# Recognition of a DsrE family protein by an antibody Fv

The target is a DsrE family protein from Acidiplasma. Its site is largely helical, with connecting loops and a short stretch of strand, and mixes acidic and basic side chains with a few hydrophobic ones.

Target sequence: MADKLAVIILSGNENRDRALLGLKFALHTTIGTRVVLFGAAEKLAAEDEEFKGLVKQLIDKNIIPVACVNIADEENIKEMLLELKINLKPVGALISDYVKDGYAPITF

Starting Fv: VH: QVQLVQSGAEVKKPGASVKVSCKAFGYTSTGKAIHWVRQAPGQGLEWVGWIYLNRDRAKYAQKFQGRVTMTRDTSISTAYMELSRLRSDDTAVYYCARIGGRKLEGNSHVWGQGTMVTVSS VL: DIQMTQSPSSVSASVGDRVTIACRASQDIDDYLNWYQQRPGKAPQLLIYAADNLYSGVPSRFSGSGSGTDFTLTINSLQPEDFATYYCQQERTFPWTFGGGTKLEIK

Computed backbone of the complex, before any changes:
């Protein structure tokens, strides 16, 4: 039975409130938590001030978000994400590894 | 294919400023950041900063903060780096680069040809 | 700032030799490590990205390994065109920093 969470933020500007909710959810979990920014959420991380503020709070709690490096490169936001101290990795393999390590995926 | 073409060599006196241009050519030339890296004669490589061509965002290495300004002209796909209050230890080749990052397929990782800036009295 | 230490600073080798160059980061950079080749008078050219991925068009005699703080570039069966200076570079955090370089010379 999984007792850790992988919070995967997929929503971007088209569902901004859901994306913000996902980060707020991750900030208040009481179990081991990983945060993944995947797809449209990566542009919010680069550009949205409230989203950036929540990311900084996660990092202050030692929850380092990981974003898809390929999307960051394709969307021309890599440097902005690195500036926020976001980790950039191939996300597909990463999510699989989290599942193998007992993290239950939940999407926003 | 992306190419980066830089302005020609410059000789400057201490205290002057220099402005180096970097023009991007190619299919997808405007979206990625332009990084500036310098190399003093016989020395290693030193990162100066980055600027986006199509966004109002830039970052400079702390060492150059206050002396470097990076600007762009999106209409001609050109980035600029201006370094002020030049000292003899600013003598270097200045490169612009599009550093494509971590794509497994080996995307556009392109360097300009370099611009020699010589600072001497 | 993350310091990148390369060794050796220079190496002499013969065509056909296997050459190994080491790079160490002052803190964990995961696999955020690139290797560049620079020929005299030319801009650096990417060889290896993400520690162990061969860049497009680079001969397969080049390979990279490592993660965390310790990294290696290997050149198998050295060729005359491989005379150059080699740099490692971390892209984990800004400022991006480079190793001091390793100059490869033919005996």
């Amino acid at each position: 039975m999984a007792d850790k969470l992988a919070v995967i933020i997929l929503s971007g500007n088209e569902n901004r409130d859901r994306a913000l909710l996902g980060l707020k959810f991750a900030l208040h979990t009481t179990i081991g938590t990983r945060v993944v920014l995947f797809g449209a959420a990566e542009k919010l991380a680069a550009e949205d001030e409230e989203f950036k503020g929540l990311v900084k709070q996660l990092i202050d709690k030692n929850i380092i978000p990981v974003a898809c490096v390929n999307i960051a490169d394709e969307e021309n936001i890599k440097e902005m994400l690195l500036e926020l101290k976001i980790n950039l990795k191939p996300v597909g393999a990463l999510i699989s590894d989290y599942v193998k390590d007992g993290y239950a995926p939940i999407t926003f | 294919q992306v190419q980066l073409v830089q302005s020609g060599a410059e000789v400057k006196k201490p205290g002057a400023s220099v402005k180096v241009s970097c023009k991007a050519f190619g299919y997808t030339s405007t979206g990625k950041a332009i990084h500036w890296v310098r190399q003093a004669p016989g020395q290693g490589l030193e990162w100066v900063g980055w600027i986006y061509l199509n966004r109002d965002r830039a970052k400079y290495a702390q060492k150059f903060q206050g002396r470097v300004t990076m600007t762009r002209d999106t209409s001609i796909s050109t980035a600029y780096m201006e370094l002020s209050r030049l000292r003899s230890d600013d003598t270097a080749v200045y490169y612009c680069a599009r550093i494509g990052g971590r794509k497994l397929e080996g995307n556009s990782h392109v360097w300009g040809q370099g611009t020699m800036v010589t600072v001497s009295s | 700032d993350i310091q990148m230490t390369q060794s050796p600073s220079s190496v002499s080798a013969s065509v056909g030799d296997r050459v190994t160059i080491a790079c160490r980061a002052s803190q964990d950079i995961d696999d955020y490590l690139n290797w560049y080749q620079q020929r005299p008078g030319k801009a650096p050219q990417l060889l290896i990205y993400a520690a162990d991925n061969l860049y497009s068009g680079v001969p397969s005699r080049f390979s990279g390994s490592g993660s965390g703080t310790d990294f290696t570039l290997t050149i198998n069966s050295l060729q005359p065109e491989d005379f150059a200076t080699y740099y490692c570079q971390q892209e984990r955090t800004f400022p991006w920093t480079f190793g001091g370089g390793t100059k490869l010379e033919i005996k």

All structures and binding effects described here are computed predictions, not experimental measurements. Numbering is sequential along each chain. Binder residues carry VH or VL, and residues without a chain label belong to the target.

At the start, VH A33, VH H35, VH W50 and VH Y52 surround E79 on a target helix, while the light chain reaches the strand from N87 to K89. Each round makes one or more swaps in the parent sequence, meaning the best design so far.

## The CDR3 loops and the target strand

Round 1 makes the swap VH I99G in CDR-H3, where the isoleucine only grazes K78 and E79. The change is predicted to improve binding and enters the parent sequence. Glycine stays marginally in contact with K78, and VL R92 now rests against K85. Removing a branched side chain may relieve crowding or let the loop settle differently.

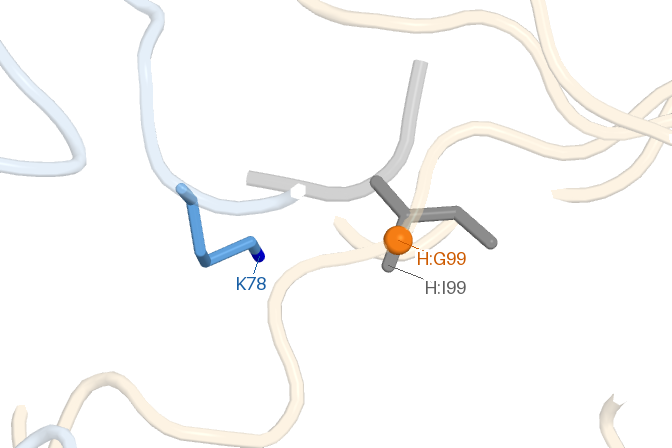
VH I99G beside K78, with the old side chain in gray, the new residue in orange and target residues in blue. Throughout, dashed lines are the polar contacts of just the one model drawn; the text counts only contacts that most of the models share.

Round 2 tries VL R92Y in CDR-L3. The arginine lies against K85 and hydrogen-bonds to its backbone and to N87. The variant is a poorer predicted binder and is dropped. Tyrosine merely brushes N87, which suggests that a rigid ring fits this edge less well than a long, flexible hydrogen-bond donor.

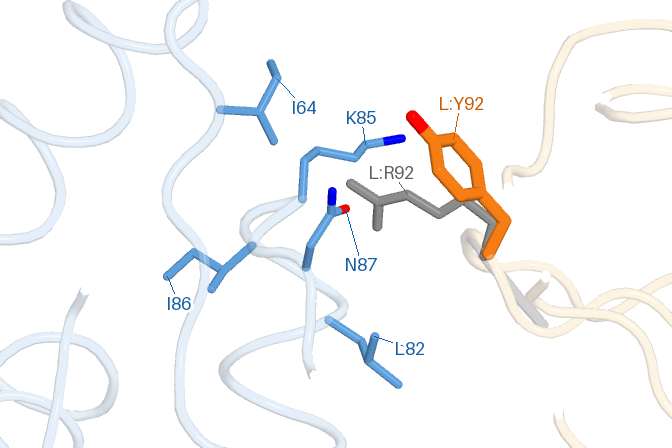
VL R92Y with target residues I64, L82, K85, I86 and N87.

In round 3, VL D30A replaces a CDR-L1 aspartate that forms a salt bridge with K89. This is predicted to impair binding, so the aspartate stays. Alanine makes no lasting contact, and both the VL D31 salt bridge to K89 and the VH R102 bond to the L88 backbone disappear. Pairing with the lysine probably helps align several contacts along the strand.

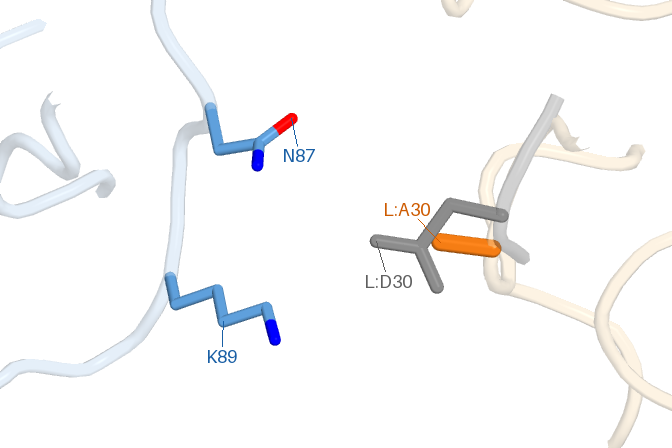
VL D30A near N87 and K89 of the target.

Round 4 brings VH R102V to CDR-H3. The arginine hydrogen-bonds to the L88 backbone but sits close to the like charge of K89. Predicted binding is about unchanged, and the parent sequence stands. Valine packs against K78 and L82, while VL R92 loses its bond to N87. Added nonpolar contact and reduced repulsion may offset the lost hydrogen bonds.

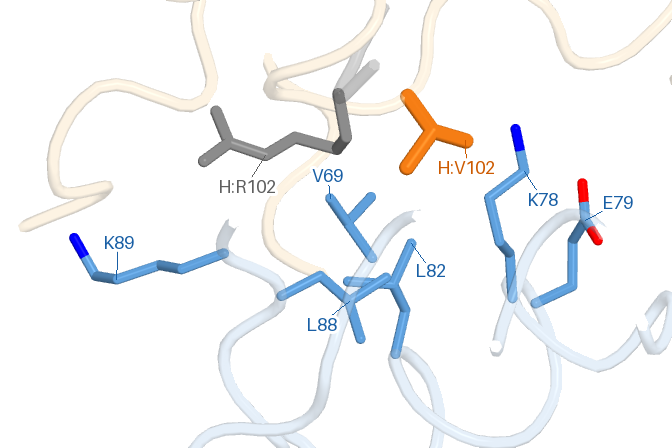
VH R102V among target residues V69, K78, L82, L88 and K89.

## The helix around E79 and its flanks

Round 5 tests VH Y52K in CDR-H2. The tyrosine lies across N76, E79 and M80, with hydrogen bonds to the E79 side chain and the backbone from K78 to M80. The swap is predicted to impair binding severely and is discarded. No reliable bound arrangement emerges, so the lysine's contacts are unknown. A positive charge near E79 apparently cannot stand in for the ring and its hydroxyl.

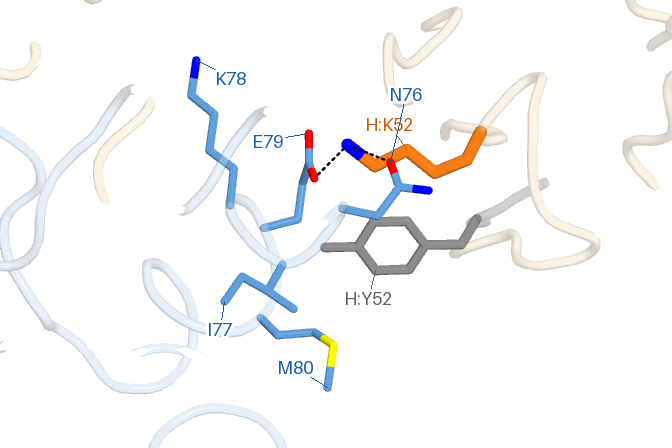
The site of VH Y52K, with target residues N76 through M80.

Round 6 combines VH R102L + VL R92P, replacing the arginine that bonds to the L88 backbone and the one that engages K85 and N87. The pair is predicted to bind about as well as the parent sequence and is not adopted. Leucine packs against V69, K78 and L88, proline skims L82, and VH K103 gains contact with P90. Hydrophobic packing may compensate for the polar losses, though the two effects cannot be separated.

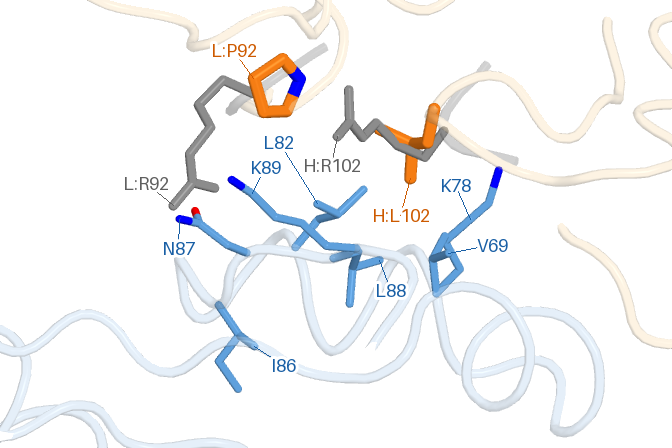
VH R102L + VL R92P with target residues including V69, K78, L82 and L88.

In round 7 the swaps are VH G31S + VH N107Y. The glycine lightly touches N76, and the asparagine has no persistent target contact. Together they give a poorer predicted binder, and neither is kept. Serine hydrogen-bonds to N76 through its backbone, and tyrosine just reaches K78. These contacts do not explain the decline.

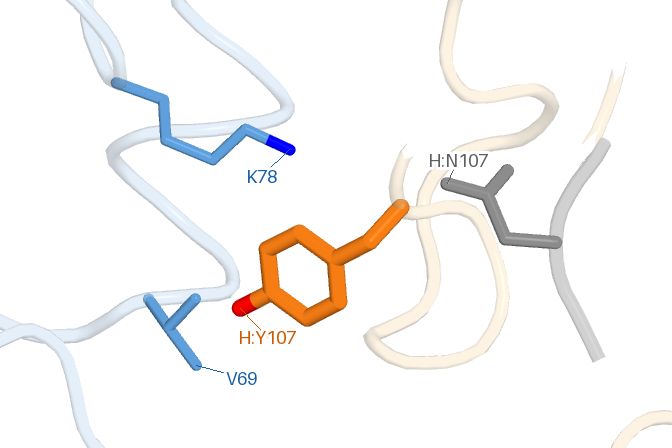
VH N107Y near V69 and K78, with the old binder laid onto the new pose.

Round 8 introduces VH G99E, where glycine has only a glancing contact with K78. The result is a much poorer predicted binder, so glycine remains. Glutamate forms a salt bridge with K78 but also approaches E79, and VH R102 loses its bond to the L88 backbone. Repulsion and added bulk probably outweigh the new ion pair.

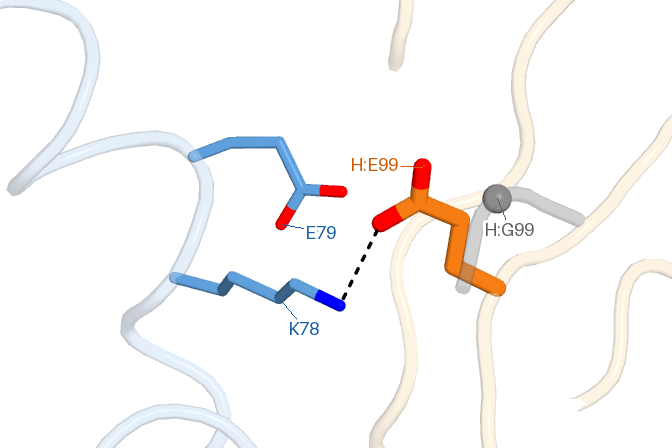
VH G99E with the target's K78 and E79.

Round 9 pairs VH K103H + VL R92Y. The lysine forms a salt bridge with D73, while the arginine bonds to the K85 backbone and N87. The combination is predicted to impair binding and is set aside. Histidine only grazes V69, N70 and P90, as tyrosine does N87. Since the tyrosine was unfavorable alone, the histidine's share is uncertain.

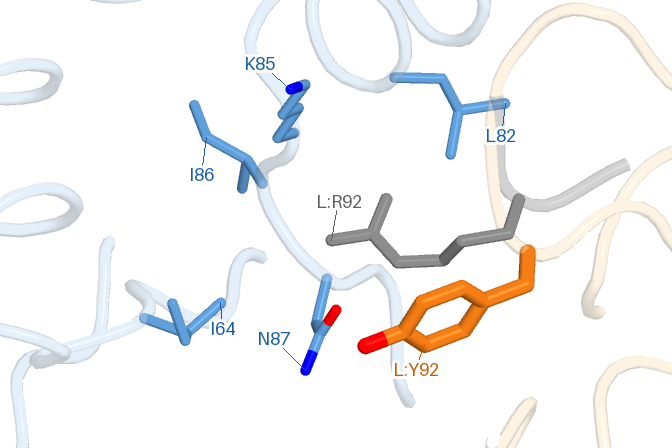
VL R92Y from the paired swap, with I64, L82 and K85 through N87.

Round 10, VH Y52F, removes just the hydroxyl from the tyrosine that hydrogen-bonds to E79 and the nearby backbone. Phenylalanine makes a poorer predicted binder and is not retained. Its ring still meets M80, but the hydrogen bonds and the packing against N76 and E79 are gone. The hydroxyl seems both to bond with the helix and to hold the ring in place.

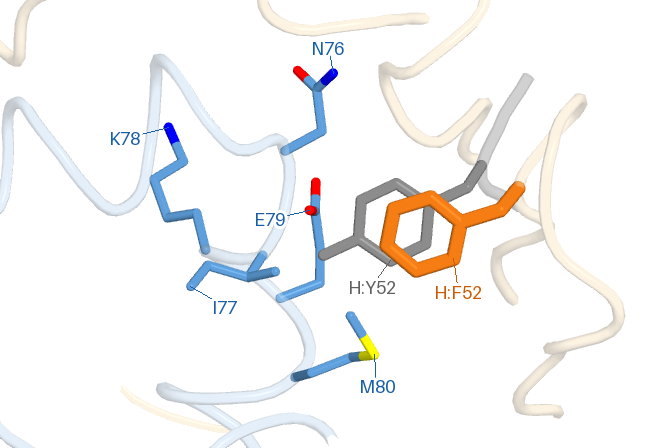
VH Y52F alongside the target segment from N76 to M80.

## The rim near M80 and the surface around K78 and E79

Round 11 makes VH R57K + VL T93I. The arginine rests on M80 near the like-charged K52, and the threonine has no regular contact with the target. This pair is predicted to improve binding, and both swaps join the parent sequence. Lysine keeps the same neighbors, and isoleucine makes no steady contact. VL R92 trades its bond to N87 for one to the I86 backbone. A subtle loop adjustment is possible, but neither swap can be credited alone.

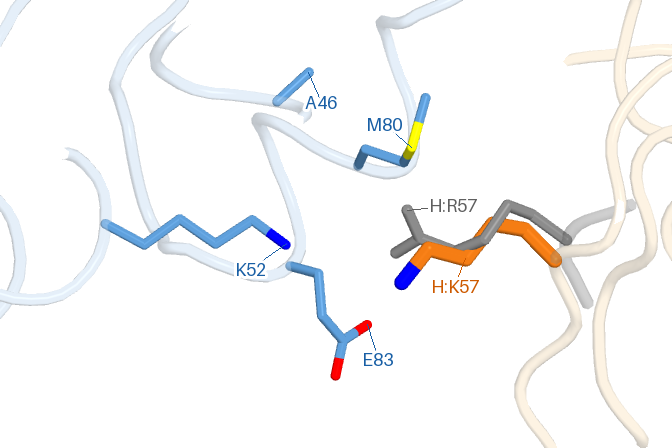
VH R57K with target residues A46, K52, M80 and E83.

Round 12 turns to VL W96Y, at a CDR-L3 tryptophan with no sustained target contact. The swap is predicted to impair binding greatly, and tryptophan is kept. Tyrosine faintly touches E79 and L82, while hydrogen bonds are lost from VH K32 to the D73 backbone and from VL Y32 to N87. Losses in both chains suggest that the larger ring supports the arrangement of the loops.

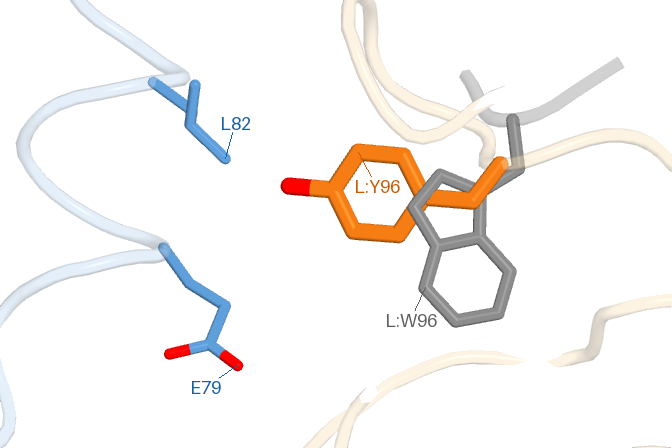
VL W96Y near E79 and L82 of the target.

In round 13, VH G99L replaces the glycine that sits at the edge of contact with K78 and E79. The variant is a poorer predicted binder and goes no further. Leucine touches the same residues just as lightly, and contacts elsewhere show mixed gains and losses. With isoleucine, glutamate and leucine all behind glycine, this position probably needs space or backbone freedom.

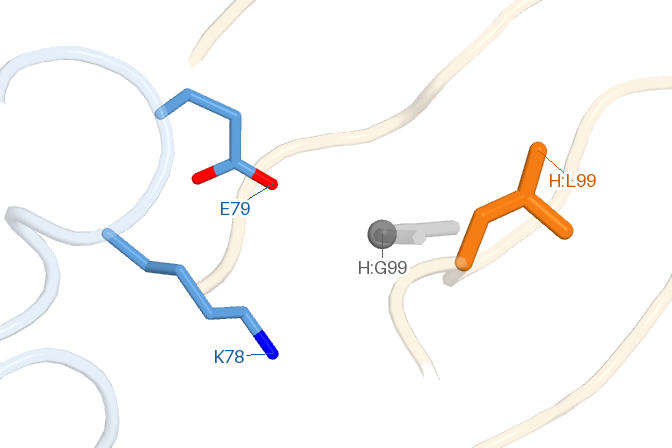
VH G99L beside target residues K78 and E79.

Round 14 applies VH Y52G + VH G100D. The tyrosine covers N76, E79 and M80 and bonds to the latter two, whereas the glycine scarcely meets K78. A far poorer predicted binder results, leaving the parent sequence in place. The complex is too uncertain to assign new contacts. Losing the tyrosine is a plausible cause given the earlier swaps there, but the aspartate may also contribute.

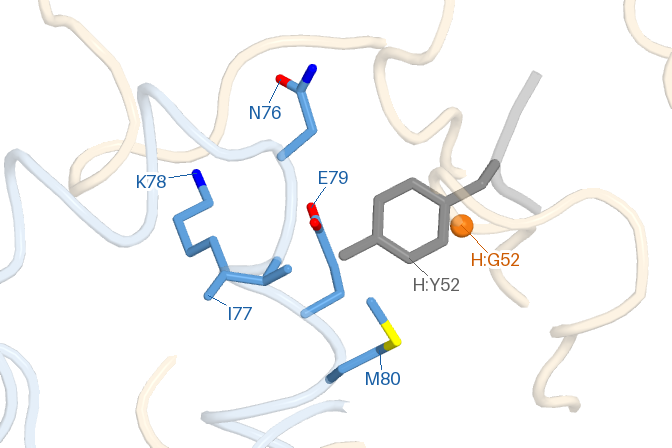
VH Y52G with N76 through M80, the variant laid onto the earlier design's pose.

## The light chain along K85 to K89

Round 15 tries VL R92Y in the current parent sequence, where the arginine bonds to the backbones of K85 and I86. Here it is predicted to impair binding sharply and is rejected. Tyrosine only skims L82 and N87, VL D31 loses its salt bridge to K89, and VL Y32 comes away from L82. The penalty exceeds that in round 2, perhaps because the arginine is now better seated.

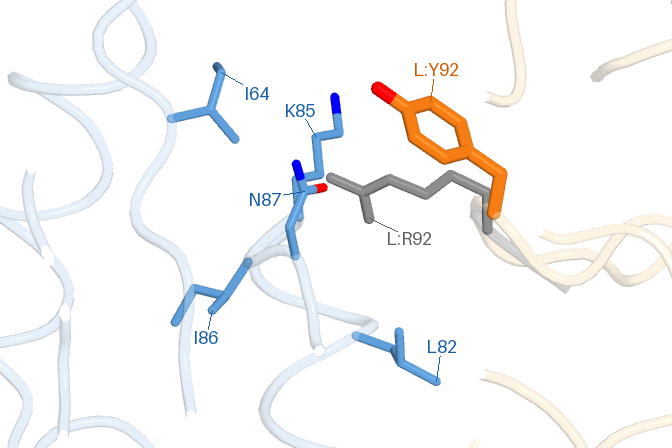
VL R92Y shown with I64, L82, K85, I86 and N87 of the target.

Round 16 combines VL Y32R + VL R92K. The tyrosine contacts L82 and bonds to N87 and the L88 backbone, while the arginine holds the backbones of K85 and I86. The pair yields a poorer predicted binder and is not carried forward. The new arginine lies near the positive K78, and lysine only brushes L82 and N87. VH Y52 also loses backbone bonds to the helix. Repulsion and lost hydrogen bonds may both matter, with neither swap isolated.

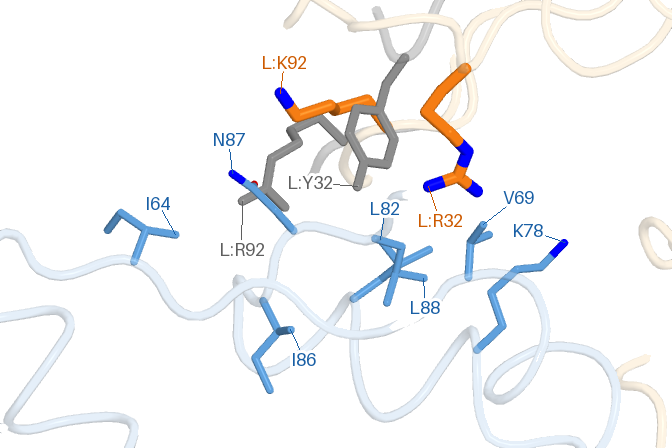
VL Y32R + VL R92K with target residues including K78, L82, I86, N87 and L88.

Round 17 makes VL Y32N alone, at the same tyrosine that meets L82, N87 and L88. Asparagine is predicted to improve binding and is adopted. It keeps only the hydrogen bond to N87, while VL F94 gains packing against L82 and VH R55 loses a salt bridge to E47. A compact, neutral amide may suit the strand better than a bulky side chain, although the contacts explain the gain only in part.

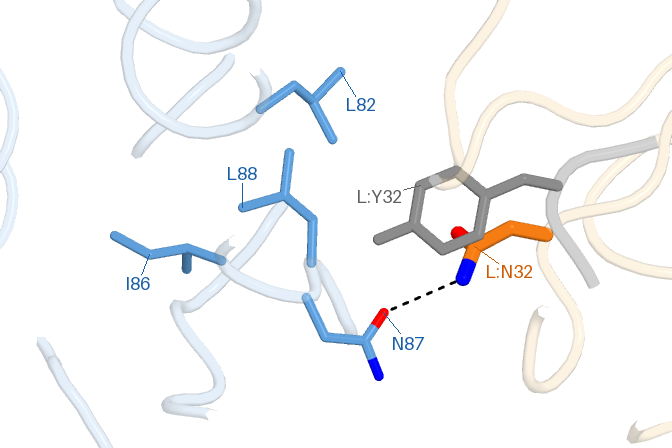
VL Y32N beside target residues L82, I86, N87 and L88.

## The interface as a whole

The best design comes from round 17 and carries VH I99G + VH R57K + VL T93I + VL Y32N. It is a far better predicted binder than the starting Fv, and its interface is modelled with confidence.

Final Fv: VH: QVQLVQSGAEVKKPGASVKVSCKAFGYTSTGKAIHWVRQAPGQGLEWVGWIYLNRDKAKYAQKFQGRVTMTRDTSISTAYMELSRLRSDDTAVYYCARGGGRKLEGNSHVWGQGTMVTVSS VL: DIQMTQSPSSVSASVGDRVTIACRASQDIDDNLNWYQQRPGKAPQLLIYAADNLYSGVPSRFSGSGSGTDFTLTINSLQPEDFATYYCQQERIFPWTFGGGTKLEIK

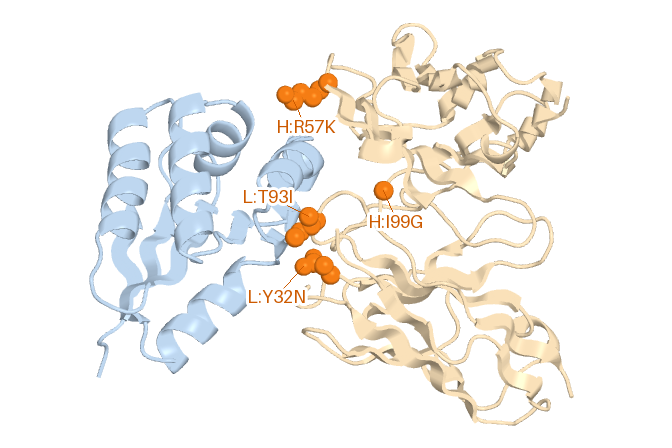
The final complex, with the target pale blue, the binder pale orange and side chains that differ from the start as orange spheres.

At the helix, the predictions favor tyrosine at VH 52, with its ring against N76, E79 and M80 and its hydroxyl available for hydrogen bonds. VH H35, VH W50 and VL F94 also surround E79, though none was varied. They favor glycine at VH 99 and tryptophan at VL 96, despite little direct contact from either.

Along the strand and the loop before it, they favor aspartate at VL 30 facing K89, a small amide at VL 32 facing N87, and arginine at VL 92 reaching the target backbone. Proline at VL 92 is tolerated alongside leucine at VH 102, a position that also accepts valine. VH K57 and VL I93 are supported only as a pair.

The predictions argue against removing the hydroxyl or ring at VH 52, adding bulk or negative charge at VH 99, and placing tyrosine at VL 92 or VL 96. Because K78 and E79 lie side by side, a charge that attracts one risks repelling the other.